Recognition of UreE by an antibody Fv

The target is urease accessory protein UreE from Pseudomonadota, a chaperone that helps deliver nickel to urease. The site lies near the end of the sequence shown, where a helix bearing charged and hydrophobic side chains leads into a strand.

Target sequence: MLVLNKIIGNSTDQRVAEQLHDVSHHGVVEHLVLSKDDVLRRRLRMKTDKGTECAIQLSRNELLSNGAVLLLEDKKAIVVQMAKVEYLCLRPTSVAAALEVGYFCGNMHWKVDFEGDILRIMLNGPKERYIERIFHFISDVKIELVYE

Starting Fv: VH: EVQLQQSGPELVQPGASVKISCKTSGYSDDYSIMHWVKQSHGKSLEWIGGIYTEDGDTSYKQSFKDKATLTVDKSSSTAYMELNSLTSEDSAVYYCATALSAYWGQGTLVTVSA VL: DILLTQSPAILSVSPGERVSFSCRASQSITNTLHWFQQRINGSPRLLIEYISNPRSGIPSRFSGSGSGTDFTLTINSVESEDIADYYCQQSGLLHTTFGSGTKLEIK

Modelled complex:
């Protein structure tokens, strides 16, 4: 179990990027793939993409972000990688439909945002999981799916 | 990432029963539906029925109501279809599919020998 | 129940040709009409969802169109790897219906 208690730097910094590049050539760069919810936690246990078990134990004044470097040694580095966030986008067909669909999504505790008349549902898994729950809105022609 | 793994081919005698499994990885929640589909050699796809994986509630095409029985084992993420009273007309490849038919198993060949 | 009739049963074309697959519903349906490809010895593969929306990773030569009772899948320049059976599907949440299928052959 590897304990990671400090953010050393970020892969967006030129010096850190050069060090990570060197490690990638004569060692291994491992990634901790974190969800948006995971980065809010300062204590968690998980495996890297190479199977290394890690315990993250950060202080309250440190925030994880994409590219955060948690380990940087001569032959090994561990870098935070944010999971790719995908959205399911819906356009309601009427004001009444928009109220109904918006209320439904709220009851499901789905994370949503709005772009004009489009409701965007943050996906945690295949979009079909969400479409199955809102299928009656599609079949009743109360929403249409929007493709980017 | 979503994968459906079906059990292997079956060679059975007329009148027997067979039970086909379909194990899901990478797609599970409390509101998921597994569909089953028949394809006879050289023929089109025919929907058999579907099952809610959370509570086992089912729906069948009328022609399959007395032929197929769908069940689930939620703890193992495995769905099952049992076919009873087999005849040569039941010889086919059987598929499981989930996520509104976006993901399919590899198919299970059932051959009913005369 | 909705009946989906595909025509023709067999399409035989040369590489590079434009080909269209027809799917006709027995009654007007909503936009829950999808297209699948099935290569020999393979499982069905979702190509086009909700009439006209390609699944991620589907080549741009595939497109879908239609409404009401008449739906079309088009390949604008057929390639040898497109040899397959093609099915339309009307999906409900639980109950679903597949079309009769069209076999694509390459001369």
């Amino acid at each position: 179990m590897l304990v990671l208690n400090k953010i050393i730097g970020n892969s967006t910094d030129q010096r850190v990027a050069e060090q990570l590049h060197d490690v990638s050539h004569h060692g291994v760069v491992e990634h901790l793939v974190l969800s948006k919810d995971d980065v809010l936690r300062r204590r968690l246990r998980m495996k890297t993409d190479k199977g290394t078990e890690c315990a993250i134990q950060l202080s309250r004044n440190e925030l994880l972000s994409n590219g955060a470097v948690l380990l940087l040694e001569d032959k090994k580095a561990i870098v935070v990688q944010m999971a790719k966030v995908e959205y399911l986008c819906l356009r309601p067909t009427s004001v009444a439909a928009a109220l109904e669909v918006g209320y439904f999504c709220g009851n499901m505790h789905w994370k949503v945002d709005f772009e004009g008349d489009i409701l965007r549902i943050m996906l945690n898994g295949p979009k079909e999981r969400y479409i199955e729950r809102i299928f009656h809105f599609i079949s009743d022609v109360k929403i249409e799916l929007v493709y980017e | 990432e979503v994968q459906l793994q079906q059990s292997g081919p079956e060679l059975v005698q007329p009148g027997a029963s067979v039970k086909i499994s379909c194990k899901t990885s990478g797609y599970s929640d409390d509101y998921s539906i597994m569909h089953w589909v028949k394809q006879s050699h050289g023929k089109s796809l025919e929907w058999i029925g579907g099952i809610y994986t959370e509570d086992g509630d089912t729906s069948y095409k009328q022609s399959f109501k007395d032929k197929a029985t769908l069940t689930v084992d939620k703890s193992s993420s495995t769905a099952y279809m049992e076919l009873n009273s087999l005849t040569s007309e039941d010889s086919a490849v059987y598929y499981c599919a989930t996520a509104l038919s976006a993901y399919w198993g590899q198919g299970t060949l059932v051959t009913v020998s005369a | 129940d909705i009946l989906l009739t595909q025509s023709p049963a067999i399409l035989s074309v040369s590489p590079g040709e434009r080909v269209s697959f027809s799917c006709r519903a027995s009654q007007s349906i909503t936009n829950t009409l999808h297209w699948f490809q099935q290569r020999i010895n393979g499982s069905p593969r979702l190509l086009i969802e909700y009439i006209s929306n390609p699944r991620s990773g589907i080549p741009s030569r595939f497109s879908g169109s239609g409404s009401g009772t008449d739906f079309t899948l088009t390949i604008n320049s057929v390639e040898s790897e497109d040899i397959a059976d093609y099915y339309c599907q009307q999906s409900g949440l639980l109950h679903t219906t597949f079309g009769s299928g069209t076999k694509l052959e390459i001369k």

Numbering runs sequentially along each chain. Antibody residues are labelled heavy-chain or light-chain, and all others belong to the target. Each mutant is made from the parent, the best design so far. Structures and binding effects alike are computed, and none has been tested experimentally.

1. Put simply, heavy-chain Y31K with light-chain L93A is predicted to make the Fv bind much less tightly. In the parent, heavy-chain Tyr31 (CDR-H1) packs against Glu132 and Arg133, and light-chain Leu93 (CDR-L3) against Glu132 and Phe135. The mutant has no reliable pose, but lysine may be repelled by Arg133, and alanine offers less nonpolar surface.

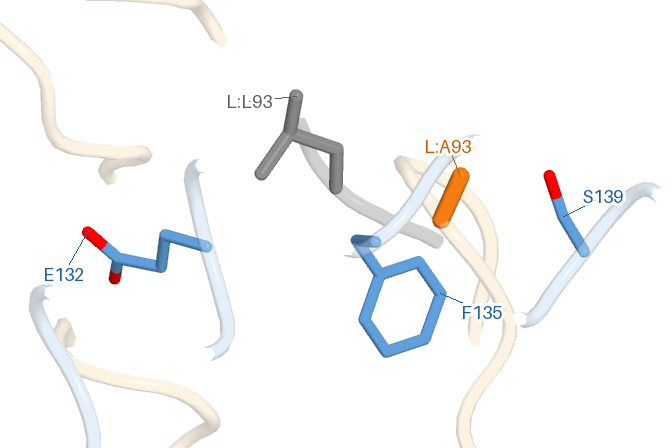
Light-chain L93A near Glu132, Phe135 and Ser139, with the old side chain gray, the new orange and target residues blue. Each close-up shows one of several predicted models, with close polar atoms joined by dashes; the text counts only contacts that most of the models share.

2. Given heavy-chain L100K and light-chain N53Y, R55H and S91M, the mutant is expected to bind far more weakly than the parent. Heavy-chain Leu100 (CDR-H3) ordinarily lies against Glu128, Ile131, Glu132 and Phe135, a partly hydrophobic surface that may resist a charge. The edits also replace light-chain Arg55's salt bridge to Glu128 and lesser contacts with Tyr147 and Phe135. With no dependable pose, their effects cannot be separated.

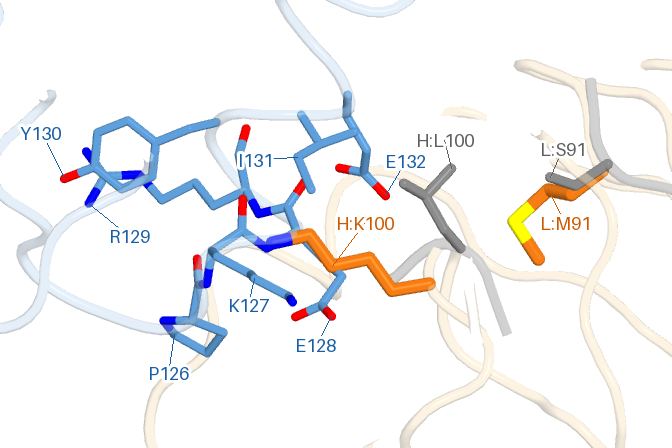
Heavy-chain L100K and light-chain S91M overlaid on the parent's pose, with target residues Pro126 through Glu132.

3. Checked computationally, light-chain E49H with N53M looks like a major downgrade in binding. In the parent's light-chain framework, Glu49 forms a salt bridge with Lys127 and a hydrogen bond with Tyr147, whose ring also meets light-chain Asn53 (CDR-L2). Histidine cannot supply the negative charge, which may explain why no convincing complex emerges.

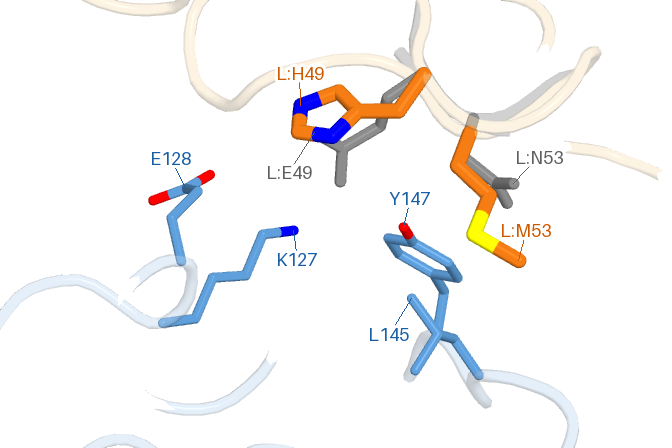
Light-chain E49H and N53M on the parent's pose, beside Lys127, Glu128, Leu145 and Tyr147.

4. Under heavy-chain A99L and light-chain T30G, N31D and T96R, the interface is predicted to become much weaker. Heavy-chain Ala99 (CDR-H3) rests on Glu128 in the parent. Light-chain Thr30 and Asn31 (CDR-L1) only graze the target, and light-chain Thr96 (CDR-L3) makes no lasting contact. The mutant's placement is uncertain, and these sparse contacts do not explain the loss.

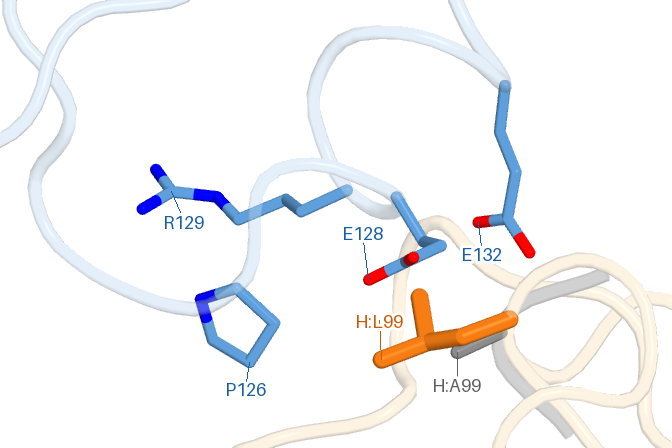
Heavy-chain A99L on the parent's pose, near Pro126, Glu128, Arg129 and Glu132.

5. The mutant carrying heavy-chain Y27I and Y103K and light-chain T32D and L93T looks, in the model, like a long step backward. The parent's heavy-chain Tyr27 (CDR-H1) packs on Pro126 and Arg129 and hydrogen-bonds to Glu132 and the Arg129 backbone, while heavy-chain Tyr103 is peripheral. Light-chain Thr32 and Leu93 both meet Phe135. No pose is trustworthy, though greater polarity beside that ring is a plausible liability.

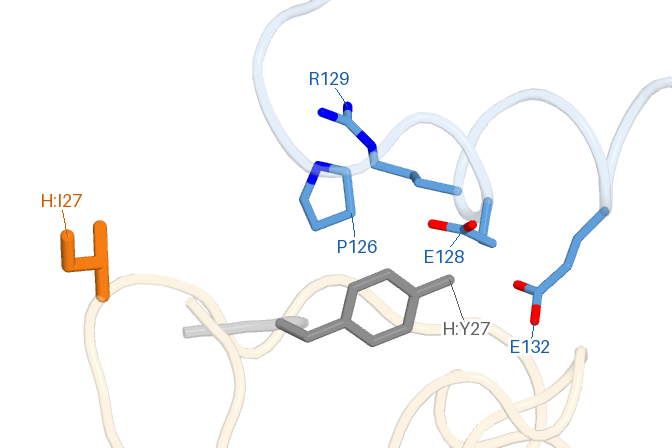
Heavy-chain Y27I on the parent's pose, near Pro126, Glu128, Arg129 and Glu132.

6. Here heavy-chain Y27G and Y31V with light-chain T30G and S91K sharply lower predicted binding. The heavy-chain edits strip aromatic rings from the helix contact, while light-chain S91K (CDR-L3) puts a charge where serine brushed Phe135. The mutant finds no settled position, and no single edit can be blamed.

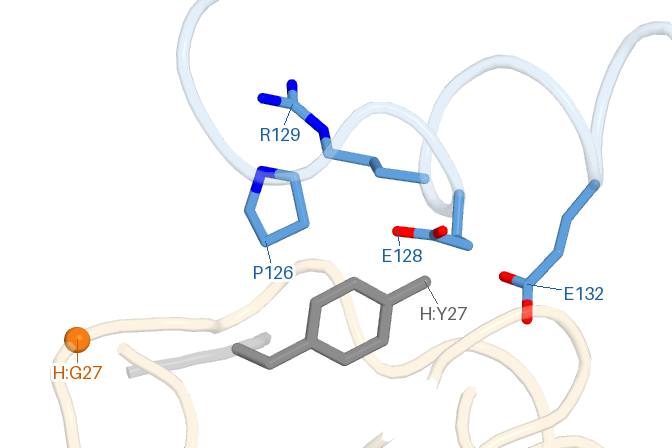
Heavy-chain Y27G on the parent's pose, near Pro126, Glu128, Arg129 and Glu132.

7. Put simply, heavy-chain D30W with light-chain L93Y is predicted to loosen binding greatly. Tryptophan cannot reproduce the salt bridge from heavy-chain Asp30 (CDR-H1) to Arg133, and tyrosine may fit poorly where leucine met Glu132 and Phe135. Without a reliable pose, both remain inferences.

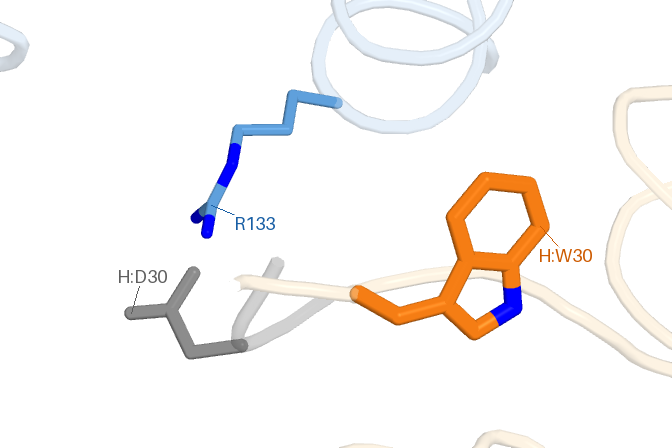
Heavy-chain D30W on the parent's pose, beside Arg133.

8. Given heavy-chain D29F and L100E, expected binding falls far short of the parent's, and the pose is unresolved. Heavy-chain Asp29 (CDR-H1) has no persistent contact in the parent. Replacing heavy-chain Leu100, however, would set a carboxylate between Glu128 and Glu132. Mutants with either charge here fare poorly, suggesting a need for nonpolar packing.

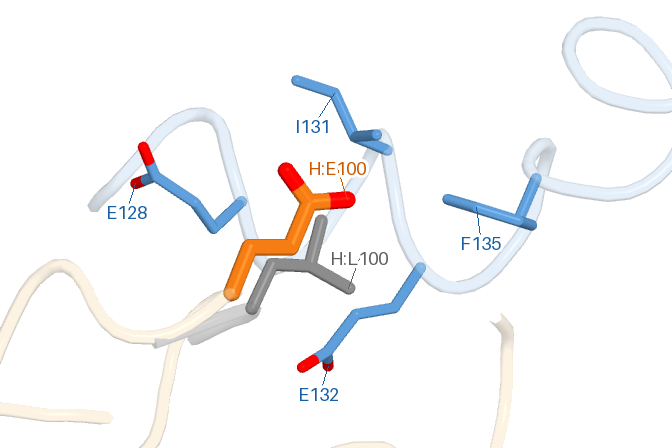
Heavy-chain L100E on the parent's pose, among Glu128, Ile131, Glu132 and Phe135.

9. Checked computationally, light-chain E49K with L93N looks like a severe downgrade in binding, with no credible pose. Lysine would face Lys127 with a like charge instead of a salt bridge, and asparagine is a poor substitute for leucine against Phe135. The starting design remains the parent.

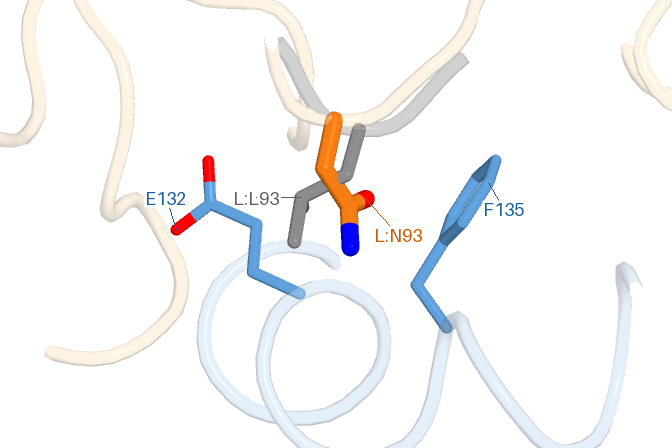
Light-chain L93N on the parent's pose, beside Glu132 and Phe135.

10. Under light-chain T30Y and S91L, the interface is predicted to become stronger. Where threonine skimmed Ser139 and Val141, light-chain Tyr30 packs on Ile138 and Val141 and hydrogen-bonds to the Ile143 backbone. Light-chain Leu91 turns a glancing contact with Phe135 into packing, although light-chain Leu93 loses Glu132. Better coverage of hydrophobic surface probably accounts for the pair's gain. This mutant becomes the parent.

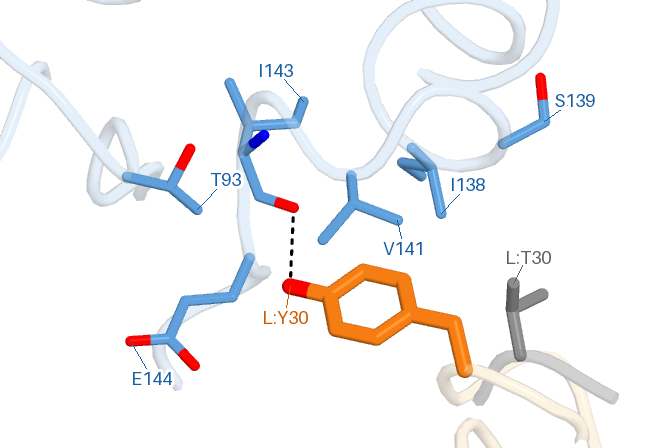
Light-chain T30Y with Ile138, Ser139, Val141 and Ile143.

11. The light-chain Y50F and N53R mutant looks like a step backward in modelled binding. In CDR-L2, phenylalanine adds Ile131 and Ile138 to tyrosine's contact with Leu145, and arginine still packs on Tyr147. However, light-chain Tyr30 loses its hydrogen bond to Ile143, and light-chain Glu49 its packing on Tyr147. These indirect losses may outweigh the local gain.

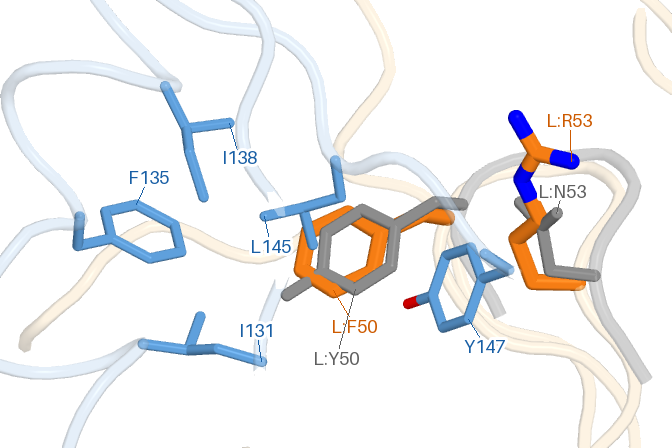
Light-chain Y50F and N53R with Ile131, Ile138, Leu145 and Tyr147.

12. Here light-chain Y30R with R55K lowers predicted binding markedly. Light-chain Lys55 (CDR-L2) preserves both the salt bridge to Glu128 and the unfavorable proximity to Lys127. Light-chain Arg30 keeps Val141 but gives up Ile138 and the Ile143 hydrogen bond, making loss of the tyrosine the likelier cause.

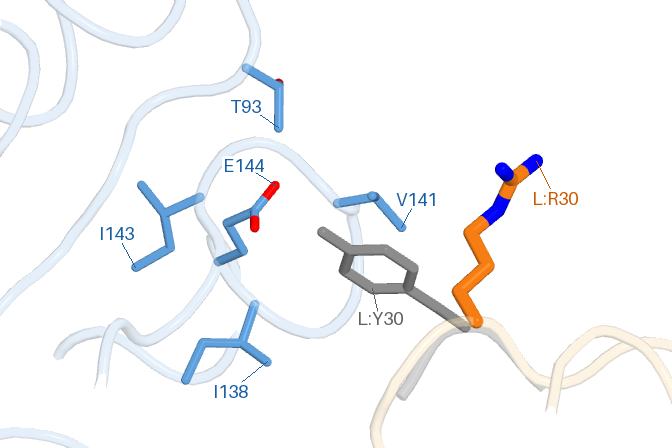
Light-chain Y30R with Ile138, Val141 and Ile143.

13. Put simply, heavy-chain Y31R with light-chain Y50D is predicted to make the Fv hold less tightly. The pose changes: heavy-chain position 31 no longer meets Arg133, and light-chain position 50 leaves Leu145 to brush Ser65 and Asn66. Arginine facing arginine, and aspartate facing leucine, may both disfavor the original arrangement.

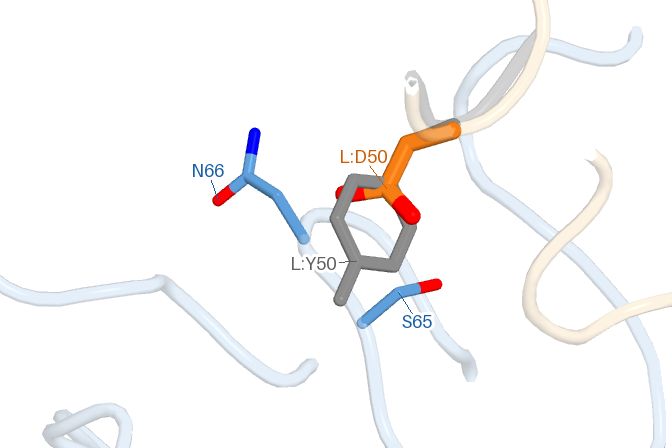
Light-chain Y50D near Ser65 and Asn66, with the parent overlaid on the mutant's pose.

14. Given heavy-chain S32H, A99R and A102N and light-chain N53V, the mutant is expected to trail the parent widely in binding. In the parent, both CDR-H3 alanines lie against Glu128, heavy-chain Ser32 grazes Glu132, and light-chain Asn53 meets Tyr147. Arginine might seem suited to Glu128, yet no firm pose results. Enlarging several neighbors together may crowd the helix.

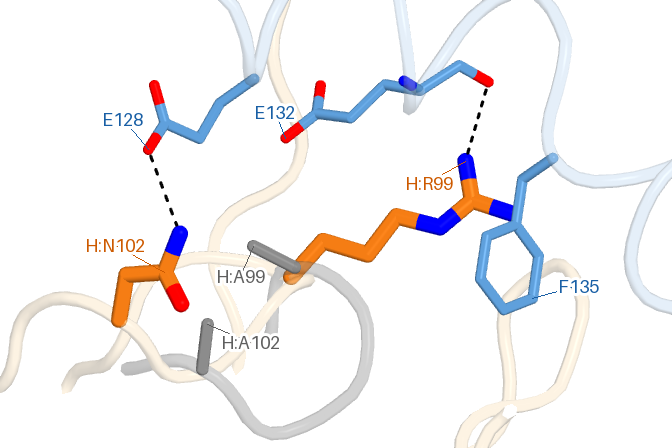
Heavy-chain A99R and A102N with Glu128, Glu132 and Phe135.

15. Checked computationally, heavy-chain S28T, D55S and A99L with light-chain N31R look like an upgrade in binding. Heavy-chain Leu99 retains Glu128 and reaches Pro126, while the other new side chains make no sustained contact. Light-chain Tyr50 gains Ile131 and light-chain Leu93 regains Glu132, though heavy-chain Tyr27 loses its hydrogen bonds. Added packing may be responsible, but A99L also appears in mutant 4, so its value depends on context or lies partly with its companions. This mutant becomes the parent.

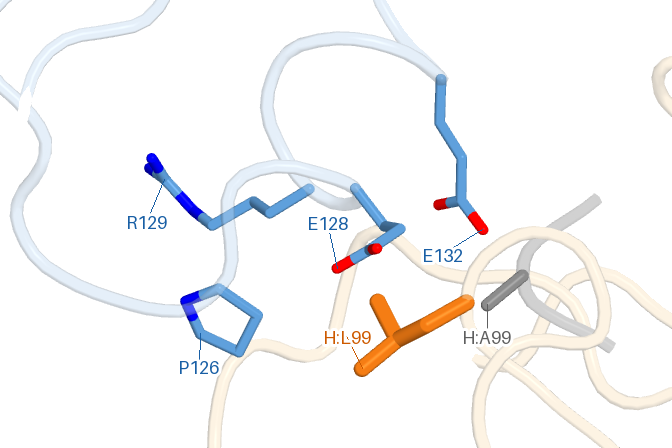
Heavy-chain A99L with Pro126, Glu128, Arg129 and Glu132.

16. Under heavy-chain Y27A and S32G and light-chain R31G and G92A, the predicted interface becomes neither stronger nor weaker. Heavy-chain Ala27 abandons Pro126 and Arg129, and the other edited positions remain marginal. Heavy-chain Asp30 gains a backbone hydrogen bond with Arg129, while heavy-chain Leu100 loses Phe135 and light-chain Tyr30 its bond to Ile143. The contacts do not fully explain the tie, but heavy-chain Tyr27 appears dispensable in this setting. The parent is retained.

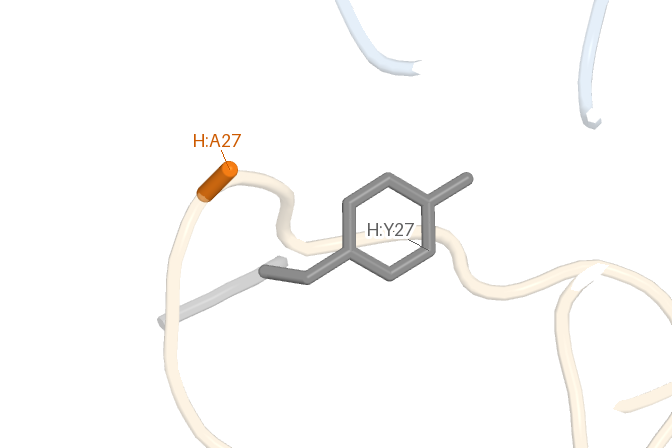
Heavy-chain Y27A, with the parent overlaid on the mutant's pose and no target residue close enough to draw.

The best design is mutant 15, carrying heavy-chain S28T, D55S and A99L and light-chain T30Y, N31R and S91L. It is predicted to bind better than the start, with moderate confidence in the modelled interface.

Final Fv: VH: EVQLQQSGPELVQPGASVKISCKTSGYTDDYSIMHWVKQSHGKSLEWIGGIYTESGDTSYKQSFKDKATLTVDKSSSTAYMELNSLTSEDSAVYYCATLLSAYWGQGTLVTVSA VL: DILLTQSPAILSVSPGERVSFSCRASQSIYRTLHWFQQRINGSPRLLIEYISNPRSGIPSRFSGSGSGTDFTLTINSVESEDIADYYCQQLGLLHTTFGSGTKLEIK

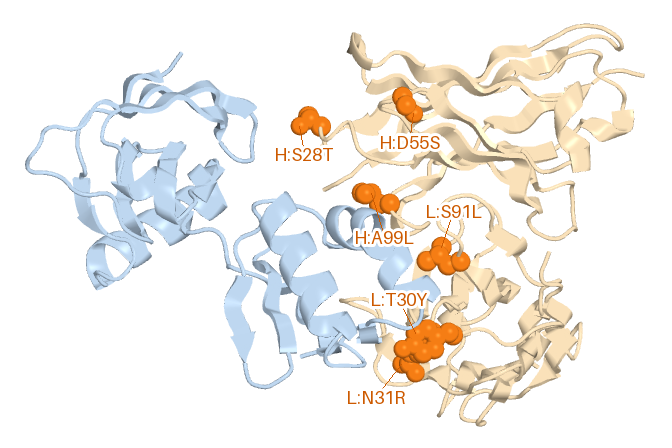
The final complex, with the target pale blue, the Fv pale orange and side chains that differ from the start as orange spheres.

The predictions favor nonpolar coverage of the helix: heavy-chain Leu100 against Ile131 and Phe135, heavy-chain Leu99 against Pro126 and Glu128, and light-chain Leu91 and Leu93 with a small uncharged residue at light-chain 32 around Phe135. Tyrosine suits light-chain 30, where it covers Ile138 and Val141 and bonds to the Ile143 backbone, light-chain 50 over Ile131 and Leu145, and heavy-chain 31 against Arg133.

Complementary charges border this core, with light-chain Glu49 facing Lys127, light-chain Arg55 facing Glu128 and, in the final model, heavy-chain Asp29 facing Arg129. The predictions disfavor charges against the hydrophobic patch, positive side chains opposite Lys127 or Arg133, and local gains that disturb neighboring contacts. Since every mutant combines edits, these preferences are inferred rather than isolated.